The target was 3-hydroxyacyl-[acyl-carrier-protein] dehydratase from Eubacteriales.

Target sequence: MLNKEQIMEILPHRPPMLLVDEILEMDEEHAVGTLHLTGDEFFFQGHFPGNPIMPAVFRLEALAQVGGVALLSIPEFKGKTAVYTGIDKAKFRAMAKPGDTLRLEVRFVKRRGPMAVAEGVAWVGDQKAAEAEIKCMVIMD

Starting nanobody (VHH), numbered sequentially along the chain: EVQLVESGGGLVQAGGSLRLSCVASGIAVELYAIAWYRQPPGNERDWVATIWADLINYADSVKGRFTVSRDNAKNTLYLQMNSLEPEDTATYYCWDLYDDIWGQGTLVTVSS

Modelled complex:
Amino acid sequence: MLNKEQIMEILPHRPPMLLVDEILEMDEEHAVGTLHLTGDEFFFQGHFPGNPIMPAVFRLEALAQVGGVALLSIPEFKGKTAVYTGIDKAKFRAMAKPGDTLRLEVRFVKRRGPMAVAEGVAWVGDQKAAEAEIKCMVIMD
Amino acid sequence: EVQLVESGGGLVQAGGSLRLSCVASGIAVELYAIAWYRQPPGNERDWVATIWADLINYADSVKGRFTVSRDNAKNTLYLQMNSLEPEDTATYYCWDLYDDIWGQGTLVTVSS
């Protein structure tokens, strides 16, 4: 289990772009994290007045950060930056709102050196607030 | 239909040079993330280099010796391999990240 301070030792992301609160479990093939939505997050500003709904793209970003913790915990990739190369098959079956906690599940289906493909699912309760296939690459110096 | 065809492998003496080609069809190489891998005899495939947009990544074992380039008019990636060592002996493959497609491979043998 990793707290936000430990996550920042692995990820280059910082507030307000660092979204993930905790990593509950991880290994080289999967990770599970959480994000509790307080309603004070920057992405609720203007989205939407009187009707705060987490933008879908930030649900995908939260999944990518969970996957990034696992990926950048690998010794070869420690201290490096991961970037998206693609996102496929994105679907959003439920909304996420202030007071919700997202369970962020990421499983690597393919990793070939610094290039990886992961399946991600963001849960609010038993509903899929996001699912997608995320393709990324670690920038090697 | 996406296809990748490697060529240019062969037998070369240690210290020598060789240029491999990866000819693509069904995709435009300048718009894709494509990587070179190699499989030494009896071993797993190891990552060698990747080209994506303006970024080129190299494995530490080949930095300074190998160079990736593109010829967009021929829809071809090249792997220029210099200062070859016997440890570079492998079948070399190109791989298309987006479609998860491998080429058939081209064998490079570096004699001591």
């Amino acid at each position: 289990m990793l707290n936000k301070e430990q996550i920042m030792e692995i990820l280059p992301h910082r507030p307000p772009m660092l979204l993930v609160d905790e990593i509950l479990e991880m290994d080289e093939e999967h990770a599970v994290g959480t994000l509790h939505l307080t309603g004070d997050e920057f992405f609720f500003q203007g989205h939407f007045p009187g009707n705060p709904i987490m933008p879908a793209v930030f649900r995908l970003e939260a999944l990518a950060q969970v996957g990034g913790v696992a990926l950048l915990s690998i010794p070869e990739f420690k201290g490096k930056t991961a970037v998206y190369t693609g996102i496929d098959k994105a679907k959003f079956r439920a909304m996420a709102k202030p007071g919700d906690t997202l369970r962020l599940e990421v499983r690597f289906v393919k990793r070939r050196g610094p290039m990886a493909v992961a399946e991600g699912v963001a849960w609010v309760g038993d509903q899929k607030a996001a699912e997608a296939e995320i393709k990324c690459m670690v920038i090697m110096d | 239909e996406v296809q990748l065809v490697e060529s240019g492998g062969g037998l070369v003496q240690a210290g020598g040079s060789l240029r491999l080609s990866c000819v693509a069809s069904g995709i435009a190489v300048e718009l894709y993330a494509i990587a070179w891998y190699r499989q030494p005899p009896g071993n797993e495939r190891d990552w060698v280099a990747t080209i994506w947009a303006d970024l080129i990544n190299y494995a530490d074992s080949v930095k300074g010796r190998f160079t990736v380039s593109r010829d967009n008019a021929k829809n071809t990636l090249y792997l220029q391999m210099n200062s070859l060592e016997p440890e570079d002996t492998a079948t070399y493959y190109c791989w298309d990240l987006y479609d998860d497609i491998w080429g058939q491979g081209t064998l490079v043998t570096v004699s001591s």

Binding was never measured; every structure and outcome described here came from a computational prediction.

## Mutant 1: I56L

I56L exchanged one aliphatic side chain for another in the binder's CDR2. The starting design could not be placed reliably on the target, so the contacts of I56 were unknown. The predicted effect was positive, and this mutant became the reference, the design on which further substitutions were made and judged. L56 made no consistent contact with the target, leaving the gain unexplained.

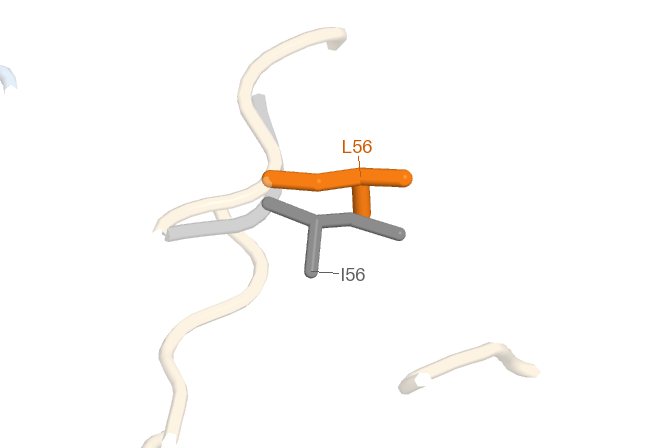
I56L, with the old side chain gray and the new one orange; target residues, blue in close-ups, were too distant to draw here. These views use one predicted model apiece and draw its polar contacts as dashes; the discussion ignores those that don't recur across predictions.

## Mutant 2: Y98W and D100Q

In CDR3, Y98W enlarged a tyrosine that lay against target T85 and hydrogen-bonded to its backbone, while D100Q neutralized an aspartate salt-bridged to target K110 and R112. The pair was predicted to bind far more weakly and was dropped. No reliable binding mode remained. Losing either the tyrosine hydroxyl or the negative charge could have been responsible.

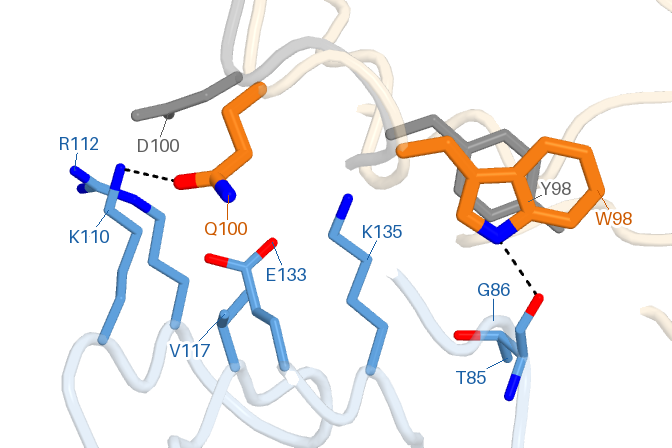
Y98W and D100Q, with target residues including T85, K110, R112 and K135.

## Mutant 3: A33F and A35Y

A33F and A35Y put aromatic rings into CDR1, where A33 had grazed target M115 and A35 had no persistent partner. The result was a large predicted loss, and the reference stood. The mutant had no convincing placement, perhaps because one or both rings needed more room than these sites offered.

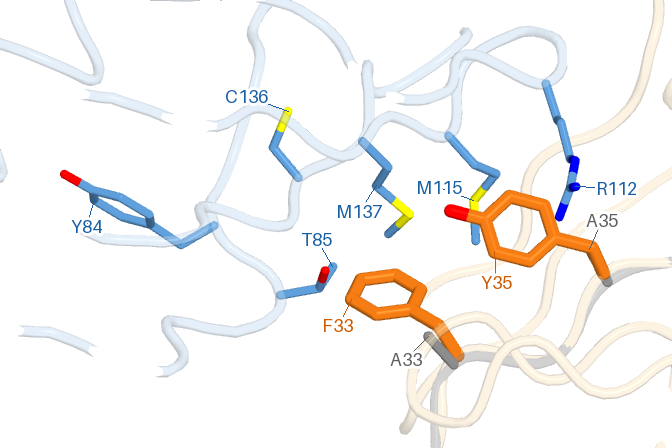
A33F and A35Y laid onto the earlier design's pose, near target T85, R112, M115 and M137.

## Mutant 4: W52N

W52N removed a CDR2 indole that rested on target V83, T85 and M137. It was predicted to destabilize the complex and was not kept. The binding mode became uncertain; a small polar amide probably could not cover this largely nonpolar patch.

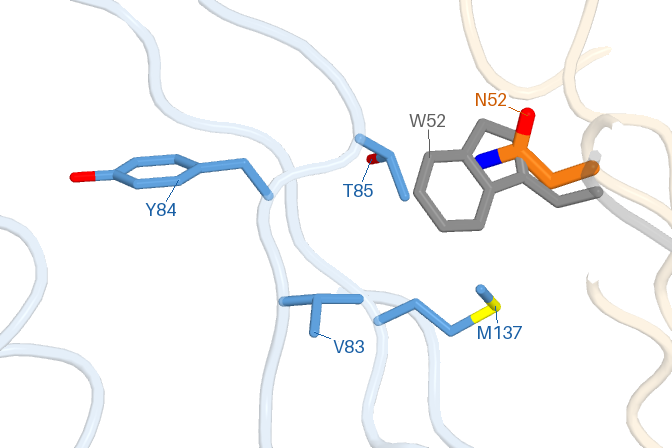
W52N beside target V83, Y84, T85 and M137.

## Mutant 5: L55I

L55I moved the branch point of a CDR2 side chain touching target M137 and I139. Predicted binding was essentially unchanged, and leucine stayed. I55 still met M137 but no longer reached I139, suggesting that the latter contact mattered little.

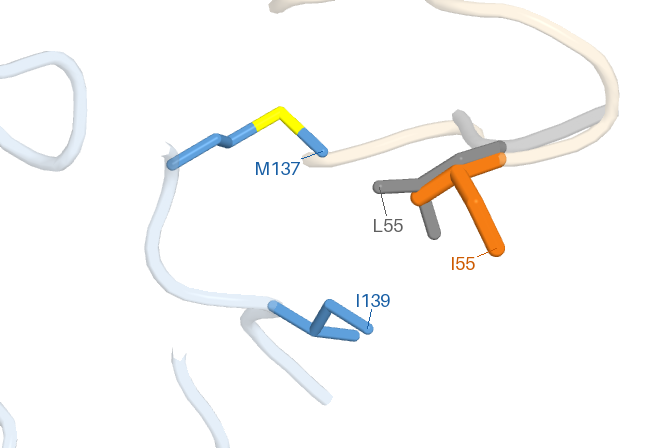
L55I with target M137 and I139.

## Mutant 6: L97F

In CDR3, L97F replaced a leucine lying against target T85, M115 and K135. The mutant was predicted to bind far more tightly and became the reference. F97 gave up T85, kept M115 and K135, and added A116, V117 and C136 across the target's strands. Elsewhere, binder K63 gained a hydrogen bond to the backbone of target M140, while the backbone bond from binder Y98 to target K135 and the packing of binder D100 against target K110 disappeared. The longer hydrophobic side chain probably filled its site better.

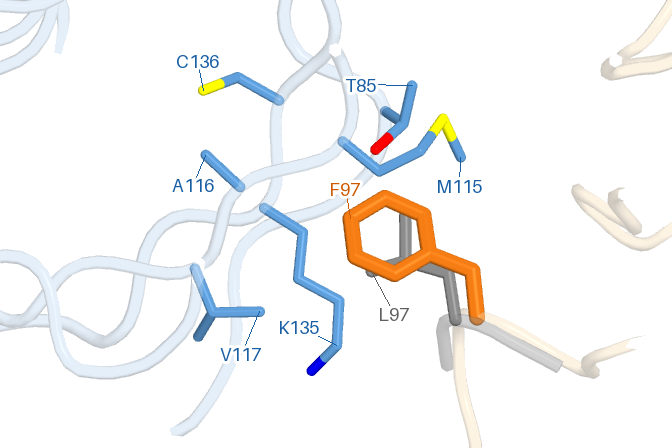
L97F among target T85, M115, A116, V117, K135 and C136.

## Mutant 7: Y98P

Y98P replaced the CDR3 tyrosine that leaned on target T85 and bonded to its backbone. The predicted effect was strongly negative, so tyrosine was retained. No dependable complex emerged. Proline lacks both the aromatic ring and the hydroxyl, and its constrained backbone may also have distorted the loop.

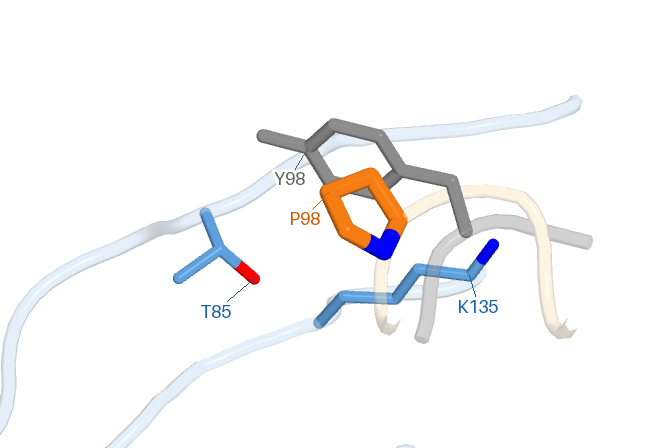
Y98P next to target T85 and K135.

## Mutant 8: A33V and W52F

A33V enlarged the CDR1 alanine that brushed target M115, and W52F trimmed the CDR2 ring covering target V83, T85 and M137. Together they gave a predicted gain, and both entered the reference. V33 met T85, while F52 kept T85 and M137 but lost V83. Binder N57 also reached target M137, and binder F97 traded target C136 for T85. Modest growth at one site may have complemented shrinkage at the other, but neither substitution was tested alone.

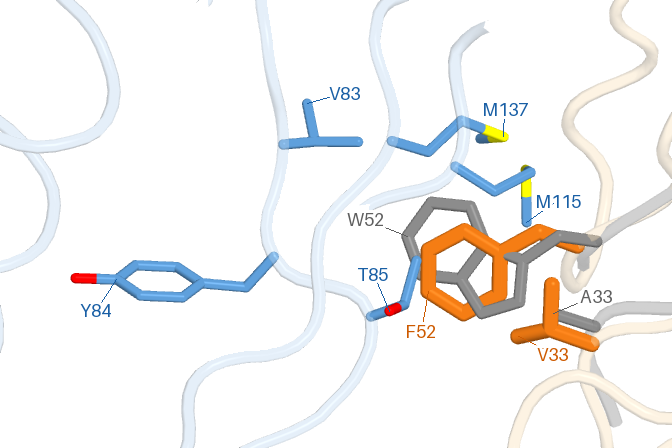
A33V and W52F with target V83, Y84, T85, M115 and M137.

## Mutant 9: D100E

D100E lengthened the CDR3 acid that paired with target K110 and R112. It was predicted to bind worse, and aspartate stayed. E100 kept the salt bridge to K110 but lost R112, and binder W95 lost contact with K110. Charge alone seemed insufficient: the shorter side chain probably positioned its carboxylate better between the basic residues.

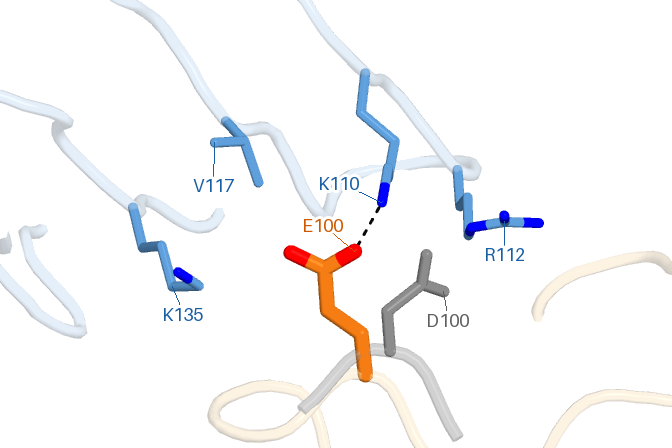
D100E near target K110, R112, V117 and K135.

## Mutant 10: L55I

L55I was tried again, now alongside binder V33 and F52, with the leucine still touching target M137 and I139. The predicted effect was neutral, and the reference was unchanged. As before, isoleucine retained only M137, consistent with the I139 contact being dispensable.

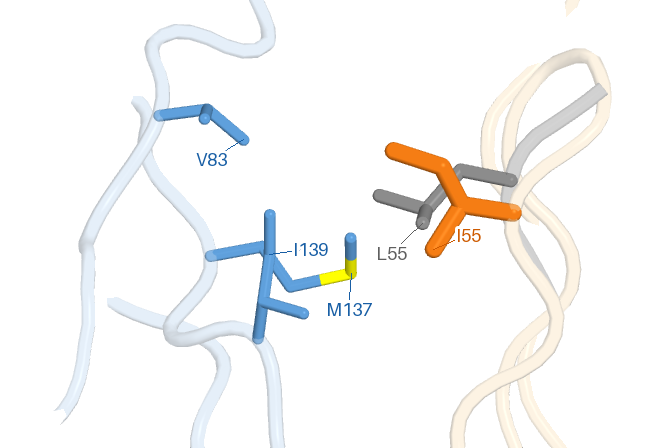
L55I with target V83, M137 and I139.

## Mutant 11: F97L

F97L restored the original leucine where the ring spanned target T85, M115, A116, V117 and K135. The reversion was predicted to bind more weakly and was discarded. L97 reached only T85 and M115, and the return of the backbone hydrogen bond from binder Y98 to target K135 did not compensate. This supported the idea that the site needed more reach than leucine offered.

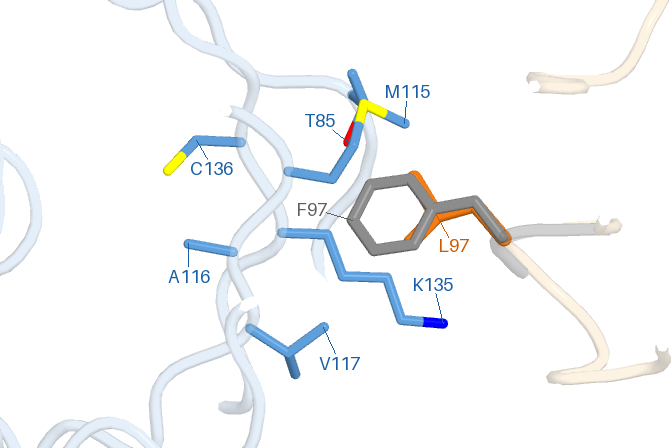
F97L among target T85, M115, A116, V117, K135 and C136.

## Mutant 12: F52Q

F52Q put an amide in place of the CDR2 ring lying on target T85 and M137. A predicted loss followed, so phenylalanine remained. Q52 touched the same residues, although binder N57 lost its contact with M137. Together with W52N, this suggested that the patch preferred an aromatic face to a polar group.

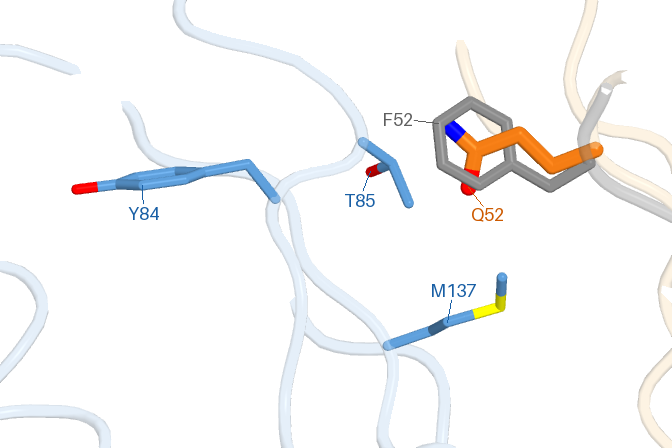
F52Q beside target Y84, T85 and M137.

## Mutant 13: T50L and W95D

T50L enlarged a CDR2 threonine seated against target M115 and M137, while W95D replaced a CDR3 indole contacting target K110, R112 and M115. The combination was predicted to destabilize the complex severely and was dropped. L50 kept the threonine's partners, but D95 offered only a salt bridge to R112. Binder F97 shifted from target T85 and K135 to K110 and R111, and binder N57 lost target M137. The new charge pair apparently could not offset the disturbed packing, though either substitution could have caused that disturbance.

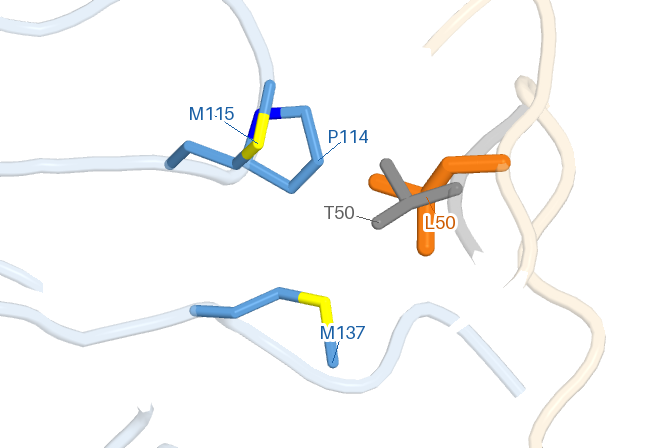
T50L with target P114, M115 and M137.

## Mutant 14: N57Y

N57Y replaced a CDR2 asparagine that touched target M137 and M140 and hydrogen-bonded to the backbone of target V138 and M140. The predicted effect was negative, and asparagine was kept. Y57 lay against target M137 and I139 without those hydrogen bonds, and binder T50 and L55 lost M137. The exposed target backbone probably suited a compact amide better than a bulky ring.

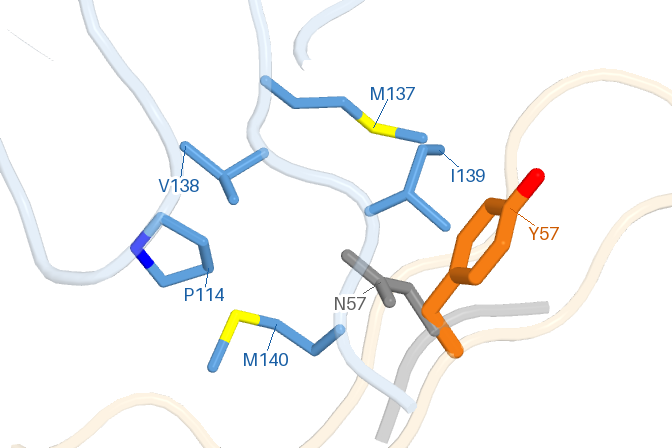
N57Y near target P114, M137, V138, I139 and M140.

## Mutant 15: F97M and D99N

In CDR3, F97M replaced the ring contacting target T85, M115, A116, V117 and K135, and D99N neutralized an aspartate with no lasting target contact. This mutant was predicted to bind better and became the reference. M97 held T85, M115 and K135 but not A116 or V117, and N99 likewise found no regular partner. The contacts did not explain the gain. Methionine's flexibility or the removal of a charge might have helped, but their contributions could not be separated.

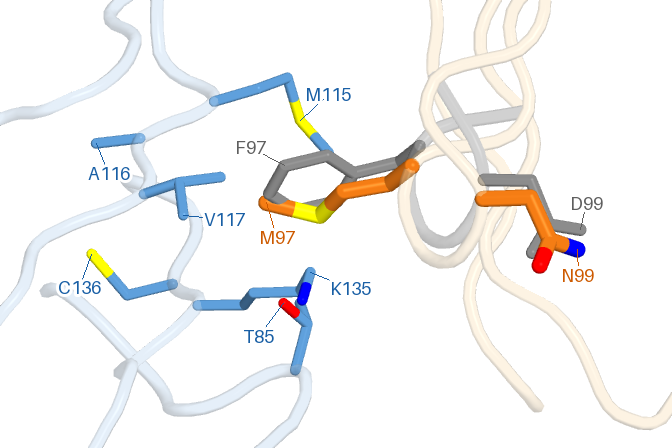
F97M and D99N, with target residues including T85, M115, V117 and K135.

## Mutant 16: T50W

T50W introduced an indole where the CDR2 threonine met target M115 and M137. The predicted loss was large, and threonine stayed. W50 kept those partners and added target I139, binder A35 reached target M115, and binder N57 formed hydrogen bonds to target D141. However, N57 lost its bond to the backbone of target V138, and both it and binder L55 lost M137. The added bulk probably displaced neighbors from more useful interactions.

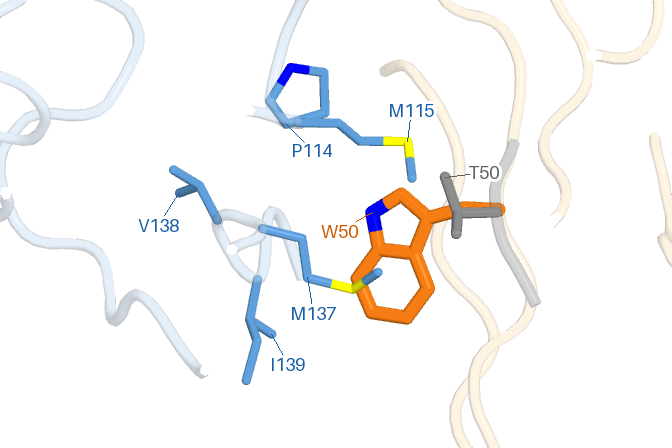
T50W among target P114, M115, M137, V138 and I139.

## Mutant 17: N57L and M97L

N57L removed the CDR2 amide bonded to the backbone of target V138 and M140, and M97L shortened the CDR3 side chain touching target T85, M115 and K135. The mutant was predicted to bind far worse and was not carried forward. L57 contacted target M137 and I139 without hydrogen bonding, and L97 lost K135. Binder T50 and L55 also lost M137, and L55 lost I139. Both substitutions echoed earlier losses at these positions, so both may have contributed.

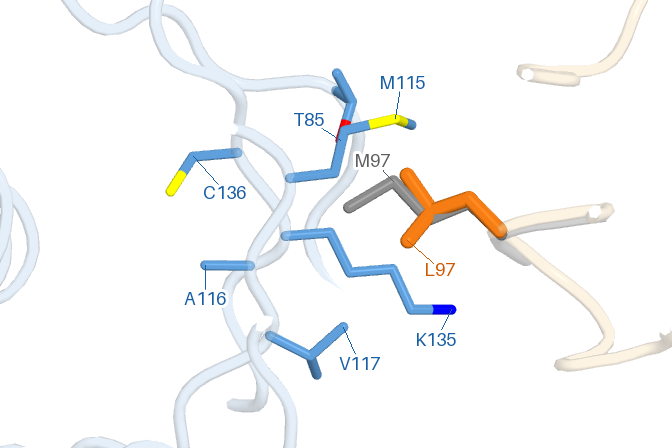
M97L with target residues including T85, M115, V117 and K135.

## The final design

Mutant 15 was the best overall, carrying A33V, W52F, I56L, L97M and D99N relative to the start. It was predicted to bind far better than the starting nanobody, with a confidently modelled interface.

Final sequence: EVQLVESGGGLVQAGGSLRLSCVASGIAVELYVIAWYRQPPGNERDWVATIFADLLNYADSVKGRFTVSRDNAKNTLYLQMNSLEPEDTATYYCWDMYNDIWGQGTLVTVSS

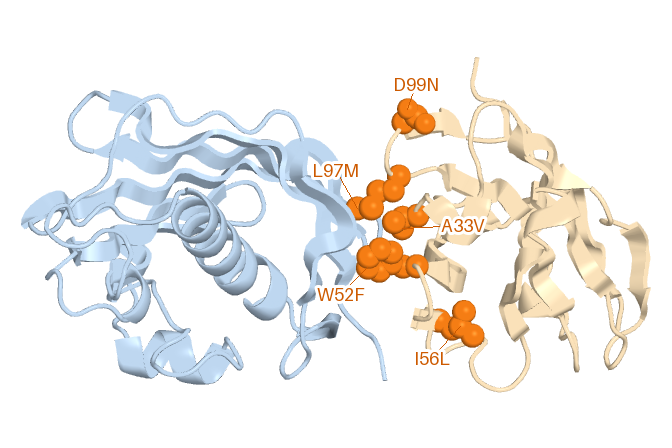
The whole final complex, with the target pale blue, the binder pale orange and the side chains that differ from the start as orange spheres.

## What the predictions favored

The predictions favored hydrophobic cover over the target's strand residues T85, M115 and M137. Binder position 97 did best with a long nonpolar side chain: phenylalanine outperformed leucine, and methionine did better still when paired with N99. Position 52 favored an aromatic ring, with phenylalanine plus V33 the best combination tried. Position 50 did best as a small threonine, whereas 55 accepted leucine or isoleucine. L56 was preferred to isoleucine despite lacking a consistent target contact.

Around that patch, the favored designs kept precisely placed polar groups: binder N57 against the backbone of target V138 and M140, binder Y98 against the backbone of target T85, and binder D100 between target K110 and R112. Binder W95 covered target R112 and M115, although it was never varied alone. The binder's framework residues Y37, W47, K63 and W102 also contacted the target but went untested.

The predictions argued against amides at 52, leucine at 97, proline at 98, a longer acid at 100 and giving up the hydrogen bonds at 57. They also disfavored tryptophan at 50 and paired aromatics at 33 and 35, which suggested that extra bulk helped only where there was room for it.